# Fitting an antibody around an aromatic loop

A tyrosine sits between a histidine and a tryptophan on a loop of our target, a YopX protein domain-containing protein from Flavobacteriales. The starting binder, an antibody Fv, reaches this run of rings with both chains. All structures and outcomes here are computer predictions, untested by experiment.

The target sequence: MTQWKFDSIIEEDKEHKIKGLNIWSHYWHCTDRKIEVRDPFEGQVYYFNEYEIDDGPEKVSFVAGEYANGKLGLYIKDELSGEKL

The starting antibody: VH: EVQLQESGPSLVKPSQTLSLTCSVTGDSITSGDWSWIRKFPGNKLEYMGYINYGGSAYYHPSLKSRISITRDTSKNQYYLQLNSVTTEDTATYYCARLPLDYWGQGTSVTVSS VL: DIVLTQSPATLSVTPGDSVSLSCRASQSVSLQRHWYQQKSHESPRLLIKYATFLVSGIPSRFSGSGSGTDFTLSINSVETEDFGMYFCQQGRKHPLTFGGGTKLEIK

The predicted pose of the binder on its target:
């Protein structure tokens, strides 16, 4: 069962890598799927968009969106196998 | 620091193919997504297309029949070819990394007899 | 195609004024809304990426706000170096599109 977990607050001057890909240097394809997530502050529920970095053989997915406080959160898949994340 | 530099002819005749090169330094082109943009007389910007880090290209629908974006990872360069140009293709052409944070200096291309 | 409509087309101001530039999208562009400055004979320069992120090296007097359909670039206390063209841009859907621009000029 795949779940989305909070990874970090998105910051302009930091690398945000997902499976080795820096989100700042790639186009974000919006899938239009809304994903229920909880913020890392008080656990408030949000519905953020899923995005994909489109690569032919394999797509890299993440969830991102803006909290009420103006910060942007980044969420990644928490894989069931417990393999490298 | 990532740097982009356009090169190619400044004058092309109608019906010919416009060919431009973008040379990238400071990062590998396989670690980002790379685009071509042009600015027409009158300050109108048009996104033409991009090539992603895996080598797949995506094009503006109005250009799809005559545009090609390719790359050479060993030279760290990517290319624009625009076939069958007309005077309406006269513009300044830019290469830029998505999400358009690094731009080349631009190269002015005139299509004229 | 997502159409971006910028207003006003021209904004004449005195250095020290605070201004807001508007961009209206024909459909929501979510987080994928960006702002550029272009001075005469220069390449566009990214100011604001992904709605609100001020790009490193851009003065803090610039800020982005609004929604995926109606978003704003604000300049607090315009300086003489700020005069030029400003473009909004959407990255939500292909083809990626730019607004028609707002010219910020000295009064």
């Amino acid at each position: 069962m795949t779940q989305w977990k909070f990874d970090s607050i998105i910051e302009e001057d930091k690398e945000h890598k997902i499976k080795g890909l820096n989100i700042w240097s790639h186009y974000w394809h919006c899938t239009d799927r809304k994903i229920e997530v909880r913020d890392p502050f008080e656990g408030q529920v949000y519905y953020f968009n899923e995005y994909e970095i489109d690569d032919g053989p394999e797509k890299v997915s993440f969830v991102a969106g803006e909290y009420a406080n103006g910060k942007l959160g980044l969420y990644i898949k928490d894989e069931l196998s417990g393999e490298k994340l | 620091e990532v740097q982009l530099q356009e090169s190619g002819p400044s004058l092309v005749k109608p019906s010919q193919t416009l060919s431009l090169t973008c040379s990238v330094t400071g990062d590998s082109i396989t670690s980002g997504d790379w685009s071509w943009i042009r600015k027409f007389p009158g300050n109108k910007l048009e996104y033409m297309g991009y090539i992603n880090y895996g080598g797949s290209a995506y094009y503006h629908p109005s250009l799809k029949s005559r545009i090609s974006i390719t790359r050479d990872t060993s030279k760290n360069q990517y290319y624009l070819q625009l076939n069958s140009v007309t005077t309406e293709d006269t513009a300044t052409y830019y290469c830029a990394r998505l999400p358009l944070d690094y731009w080349g200096q631009g190269t002015s291309v005139t299509v004229s007899s | 195609d997502i159409v971006l409509t910028q207003s006003p087309a021209t904004l004449s101001v005195t250095p020290g004024d605070s201004v807001s530039l508007s961009c209206r999208a024909s459909q929501s562009v979510s987080l994928q809304r960006h702002w550029y400055q272009q001075k005469s004979h220069e390449s566009p320069r990214l100011l604001i990426k992904y709605a609100t992120f001020l790009v490193s090296g851009i003065p803090s007097r610039f800020s982005g706000s609004g929604s995926g359909t109606d978003f704003t670039l604000s300049i607090n206390s315009v300086e003489t170096e700020d005069f030029g063209m400003y473009f909004c841009q959407q990255g939500r859907k292909h083809p990626l599109t730019f607004g028609g621009g707002t010219k910020l000029e000295i009064k």

H: and L: mark heavy- and light-chain residues, numbered sequentially along each chain; unprefixed residues belong to the target. Each step is compared with the baseline, the best design so far, and its changes are kept only if predicted binding improves.

## The light chain around Trp28

What happens if we change L:tyrosine 50 to leucine and L:serine 56 to aspartate? Predicted binding is essentially unchanged. Leucine still rests against Trp24 and Trp28, though it loses the hydrogen bond to Trp28. Aspartate keeps the backbone bond to Glu12 while bringing a like charge close. Together, these apparent drawbacks are tolerated.

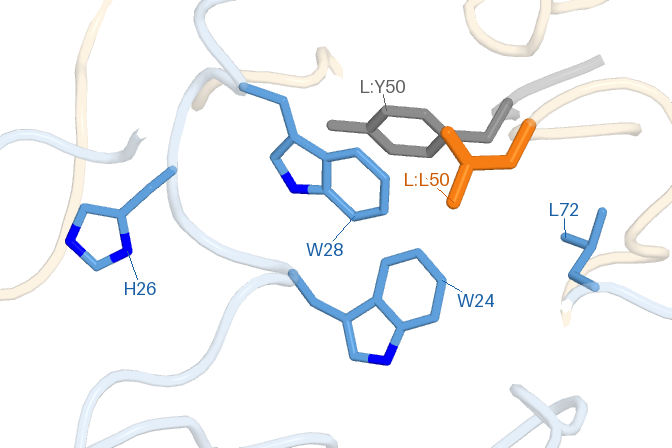
L:tyrosine 50 to leucine near Trp24 and Trp28, with the old side chain gray, the new one orange and target residues blue. Dashes in these pictures mark polar contacts in a single prediction; the text goes by what most predictions agree on, which may be fewer bonds.

How about L:serine 30 to threonine? The prediction hardly moves. Both side chains carry a hydroxyl, and both hydrogen-bond to Tyr51.

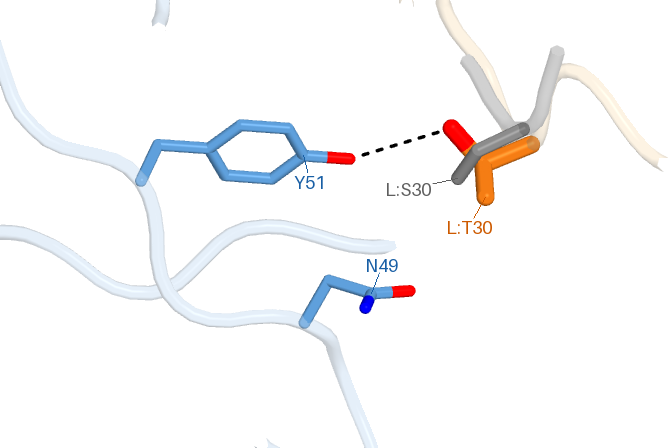
L:serine 30 to threonine, with Asn49 and Tyr51.

What does changing L:glutamine 32 to lysine do? It is predicted to weaken binding. Glutamine hydrogen-bonds to the Trp28 backbone, whereas the lysine variant yields no reliable pose. A neutral amide, able to donate and accept hydrogen bonds, may suit this spot better than a charge.

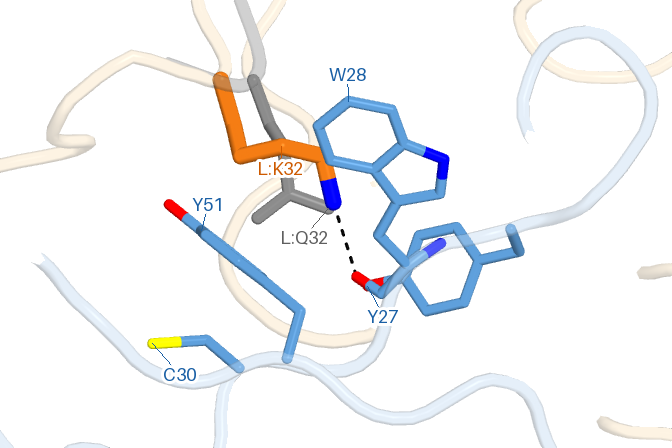
L:glutamine 32 to lysine, with Tyr27, Trp28 and Tyr51.

And L:leucine 54 to threonine? Predicted binding stays level. Either residue only grazes Glu12, so little seems to depend on it. Elsewhere, L:Arg92 loses its backbone bond to Tyr27 without evident cost.

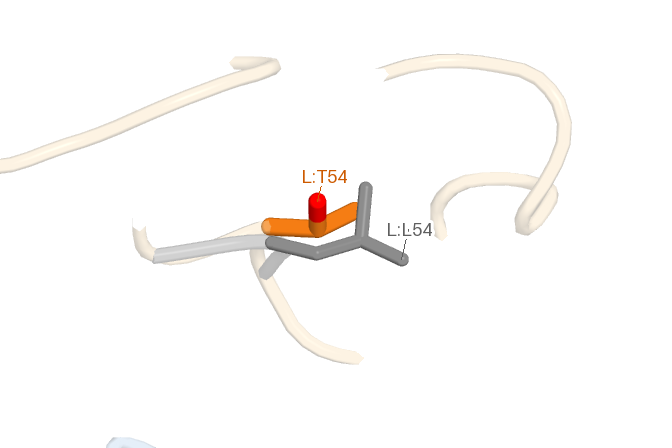
L:leucine 54 to threonine, with no target residue close enough to draw.

## Tyr27 and the flanks of the site

What if we pair H:alanine 57 to threonine with L:glycine 91 to serine? Predicted binding is about the same. Neither residue at H:57 holds a lasting contact. Serine preserves the backbone bond to Tyr27 and adds packing against it, but H:Leu98 loses its own, perhaps an even trade.

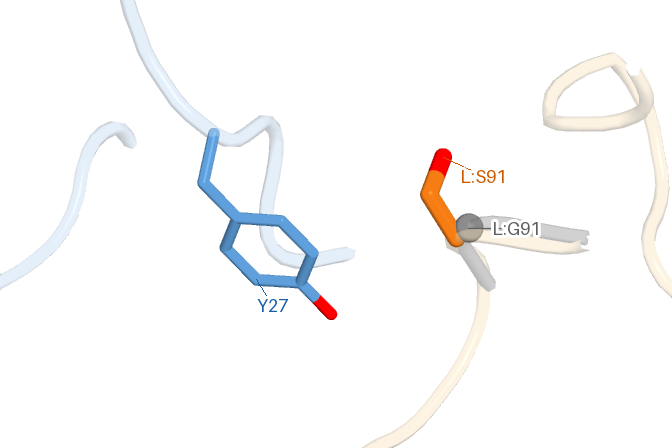
L:glycine 91 to serine, beside Tyr27.

Next, what of H:tyrosine 53 to phenylalanine with L:phenylalanine 53 to tyrosine? The pair leaves predicted binding unchanged. The heavy-chain ring lets go of Asp55 but stays against Leu21, His26, Ile53 and Asp54. The light-chain ring gains hydrogen bonds to the Ile10 and Leu72 backbones while losing touch with Glu11 and Trp24. Gains and losses may cancel.

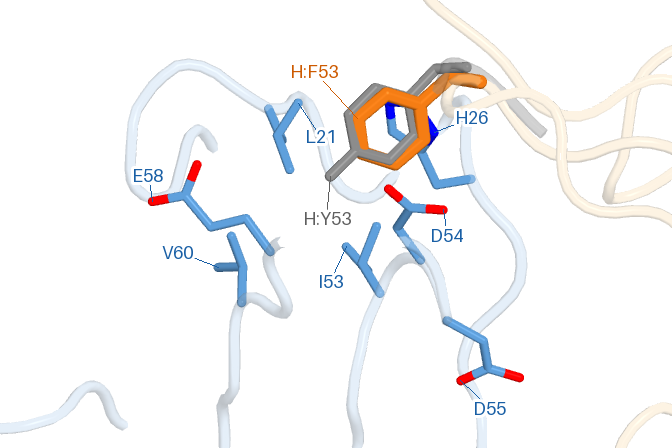
H:tyrosine 53 to phenylalanine, among Leu21, His26, Ile53, Asp54 and Asp55.

What follows from H:arginine 97 to aspartate? Predicted binding holds steady despite the charge reversal. Arginine's packing on Ser25 disappears, as does the backbone bond from H:Ser31 to Ser25, suggesting that these contacts contribute little.

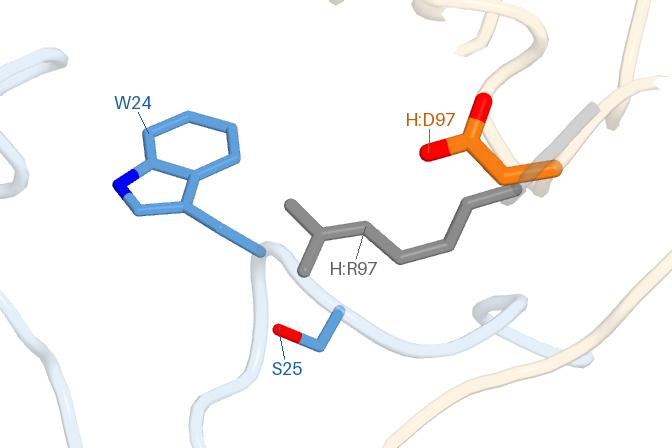
H:arginine 97 to aspartate, near Trp24 and Ser25.

How does the framework change L:lysine 49 to threonine fare? Predicted binding is reduced. Lysine lies against Glu12 and Trp24 and forms a salt bridge with Glu12; the shorter threonine only brushes Trp24. L:Phe53 also slips off Ile10 and Leu72, so lysine's reach may support the whole patch.

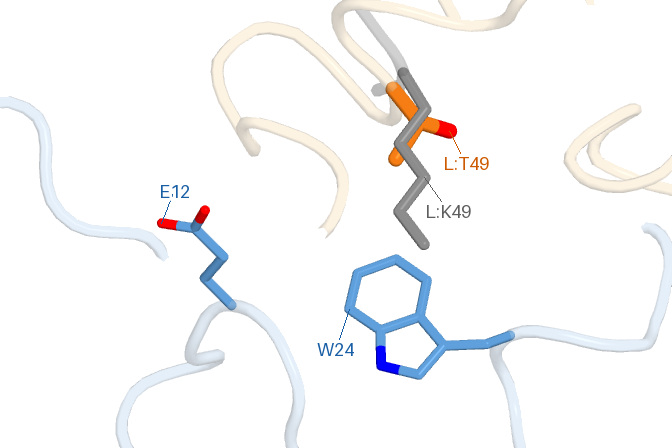
L:lysine 49 to threonine, with Glu12 and Trp24.

## The Ala64 and Leu72 surface

What about H:tyrosine 53 to arginine together with L:leucine 31 to tyrosine? Predicted binding falls sharply. The tyrosine had covered a broad patch from Leu21 to Asp55, and the leucine had nestled against Ala64, Gly65 and Leu72. The variant has no dependable pose, and either change could be responsible.

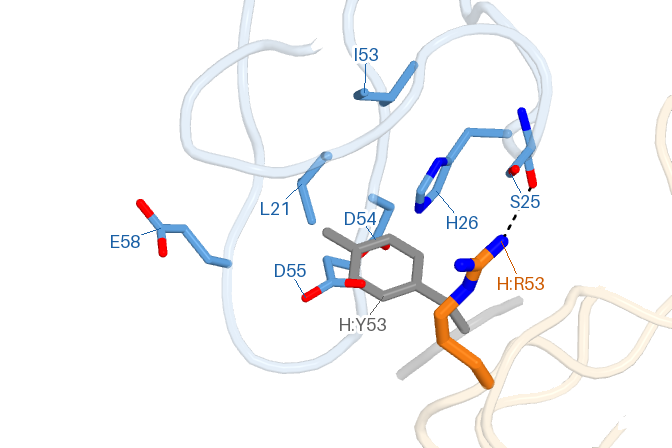
H:tyrosine 53 to arginine, with His26, Asp54 and Asp55.

And if we change L:leucine 31 to valine and L:lysine 93 to histidine? Predicted binding is much as before. Valine packs only on Leu72, which may be enough. L:93 remains peripheral, skimming Tyr27 and now Asp32.

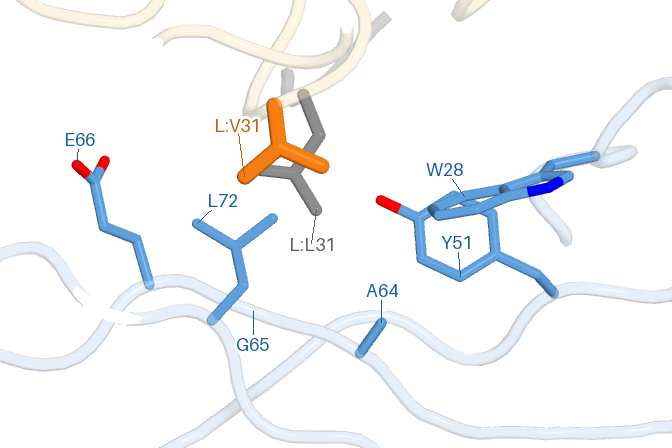
L:leucine 31 to valine, near Ala64, Gly65 and Leu72.

What comes of H:tyrosine 50 to arginine plus L:leucine 31 to glycine? This step is predicted to weaken binding. Arginine trades a hydrogen bond to His29 for packing on Tyr27, while glycine scarcely reaches Leu72. Heavy-chain contacts with Ser25 and His26 also go. Removing a hydrophobic side chain plausibly hurts, but the two effects cannot be separated.

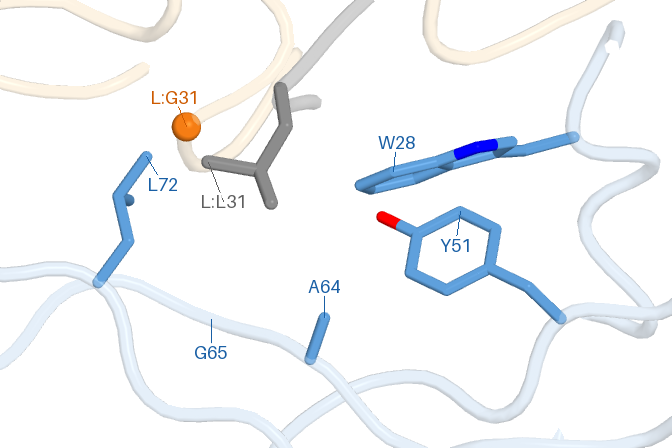
L:leucine 31 to glycine, with Ala64, Gly65 and Leu72.

## From His29 to Tyr51

What happens with H:aspartate 33 to tyrosine? Predicted binding is improved, and this becomes the baseline. Aspartate bonded to Ser25, His26 and the Tyr27 backbone; tyrosine instead packs on His29 and hydrogen-bonds to it. The pose shifts, giving L:Leu31 contact with Trp28 and letting L:Lys49 and L:Tyr50 bond to the backbones of Trp24 and His26. The benefit may come as much from this reseating as from the ring itself.

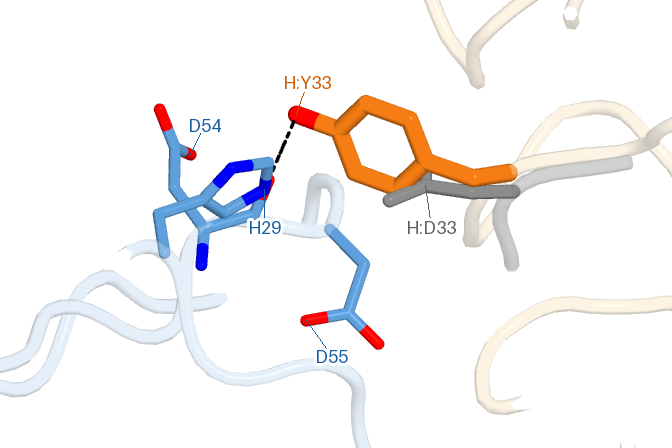
H:aspartate 33 to tyrosine near His29, Asp54 and Asp55, with the old binder laid onto the new pose.

How about L:serine 30 to aspartate? It is predicted to strengthen binding and joins the baseline. Serine bonded only to Tyr51, while the carboxylate reaches both Tyr51 and Asn49, although L:Leu31 loses contact with Gly65. That second partner, which threonine did not engage, probably explains the gain.

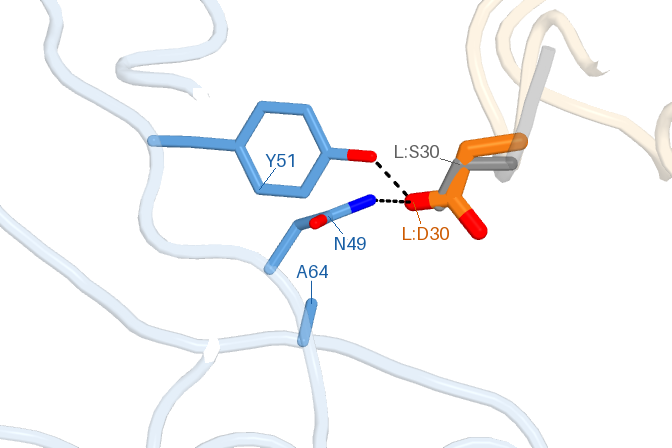
L:serine 30 to aspartate, with Asn49 and Tyr51.

What does L:glycine 91 to arginine do? It reduces predicted binding. The backbone bond to Tyr27 vanishes and arginine hardly touches that residue. H:Pro99 also leaves Tyr27, and L:Leu31 leaves Trp28. Serine was tolerated earlier, so the trouble is likely arginine's bulk or charge.

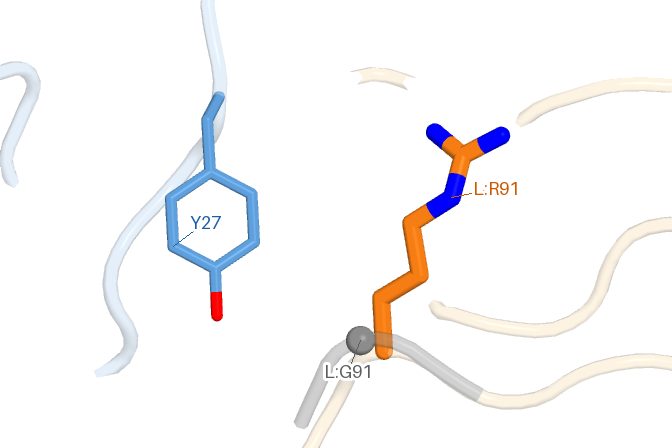
L:glycine 91 to arginine, beside Tyr27.

What if L:aspartate 30 to glycine accompanies L:leucine 31 to phenylalanine? Predicted binding is greatly reduced. Phenylalanine extends leucine's packing on Trp28 and Ala64 to Tyr51, Gly65 and Leu72. But glycine surrenders both of aspartate's hydrogen bonds, and L:Gly91 loses its bond to Tyr27. The wider packing evidently does not compensate.

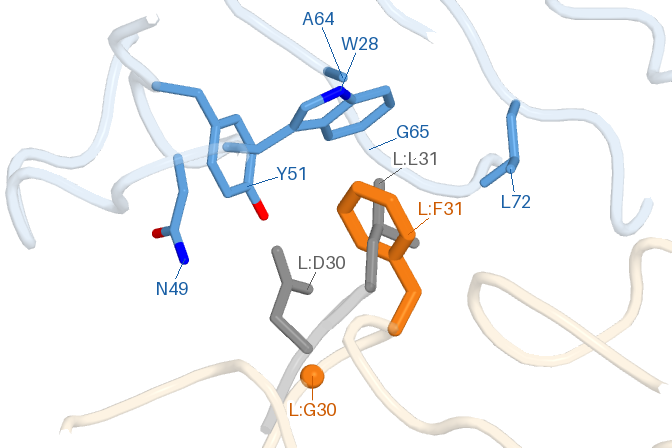
L:aspartate 30 to glycine and L:leucine 31 to phenylalanine, with Trp28, Asn49, Tyr51 and Leu72.

And L:leucine 31 to phenylalanine with L:leucine 96 to isoleucine? Predicted binding weakens. The ring makes the same broad contacts, and isoleucine packs on Tyr27, which leucine only brushed. However, the pose shifts, separating H:Gly32 from Asp55 and H:Tyr53 from Asp54. A ring at L:31 may disturb the overall fit, though it is never tested alone.

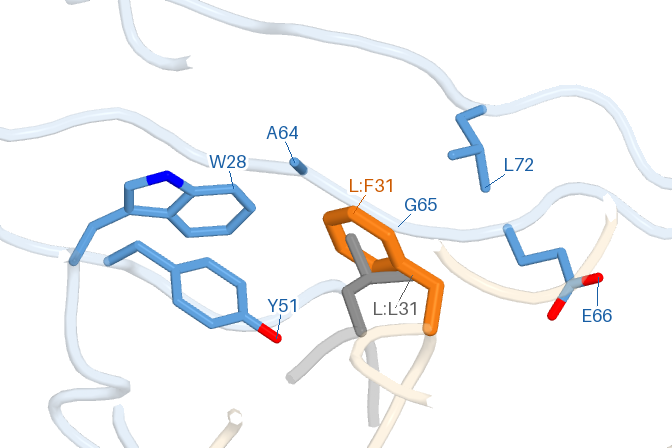
L:leucine 31 to phenylalanine, among Trp28, Tyr51, Ala64 and Leu72.

## His26, Glu66 and the central loop

What results from H:glycine 32 to tyrosine and L:threonine 52 to lysine? Predicted binding improves, and both enter the baseline. Tyrosine exchanges a backbone bond with Asp55 for packing on His26, while neighboring H:Tyr33 gains Asp54 and Asp55. Where threonine leaned on Glu12, lysine forms a salt bridge with Glu66, bonds to the Gly70 backbone and lies along Leu72. Both look well matched, and neither can claim the credit alone.

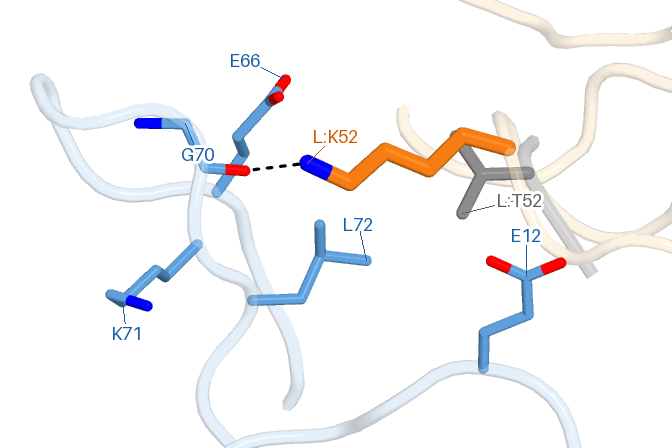
L:threonine 52 to lysine, with Glu12, Glu66, Gly70 and Leu72.

How does L:histidine 94 to arginine fare? It is predicted to weaken binding. Histidine only grazed Tyr27, and arginine finds no stable partner, so the local contacts explain little. The cost may be indirect: H:Pro99 loses Tyr27, and H:Tyr33 loses its hydrogen bond to Asp54.

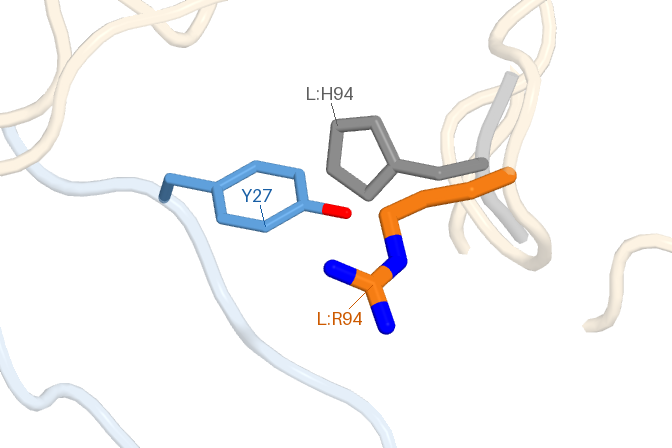
L:histidine 94 to arginine, near Tyr27.

## What this target wants

The best design carries H:Tyr32, H:Tyr33, L:Asp30 and L:Lys52. Its modelled interface is confident, and its predicted binding is greatly improved over the start.

Its sequence: VH: EVQLQESGPSLVKPSQTLSLTCSVTGDSITSYYWSWIRKFPGNKLEYMGYINYGGSAYYHPSLKSRISITRDTSKNQYYLQLNSVTTEDTATYYCARLPLDYWGQGTSVTVSS VL: DIVLTQSPATLSVTPGDSVSLSCRASQSVDLQRHWYQQKSHESPRLLIKYAKFLVSGIPSRFSGSGSGTDFTLSINSVETEDFGMYFCQQGRKHPLTFGGGTKLEIK

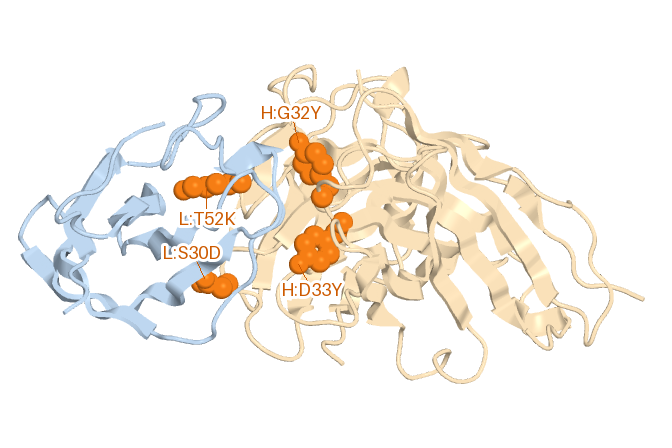
The final complex, target pale blue and binder pale orange, with side chains that differ from the start as orange spheres.

The predictions favor aromatic heavy-chain residues against His26, His29, Asp54 and Asp55: tyrosine at H:33, a ring at H:53, and tyrosine at H:32, whose support comes from a paired change. Tyr27 is held by H:Leu98, H:Pro99 and the backbone of a small residue at L:91. Around Trp24, Trp28 and Leu72, the model favors hydrophobic packing from L:50, a ring at L:53 and a modest aliphatic side chain at L:31.

Polar residues do best in these predictions when they reach specific partners: L:Asp30 with Asn49 and Tyr51, L:Gln32 with the Trp28 backbone, and probably L:Lys52 with Glu66. L:Arg33 and L:Arg92 add salt bridges to Glu66 and Asp32, though neither is varied. The long L:Lys49 is worth keeping beside Trp24.

The predictions argue against lysine at L:32, threonine at L:49 and arginine at L:91 or L:94. With less certainty, since these come in pairs, they also disfavor glycine at L:30, glycine or a ring at L:31, and arginine at H:50 or H:53. Extra contacts at one position appear worthwhile only when the rest of the interface stays well seated.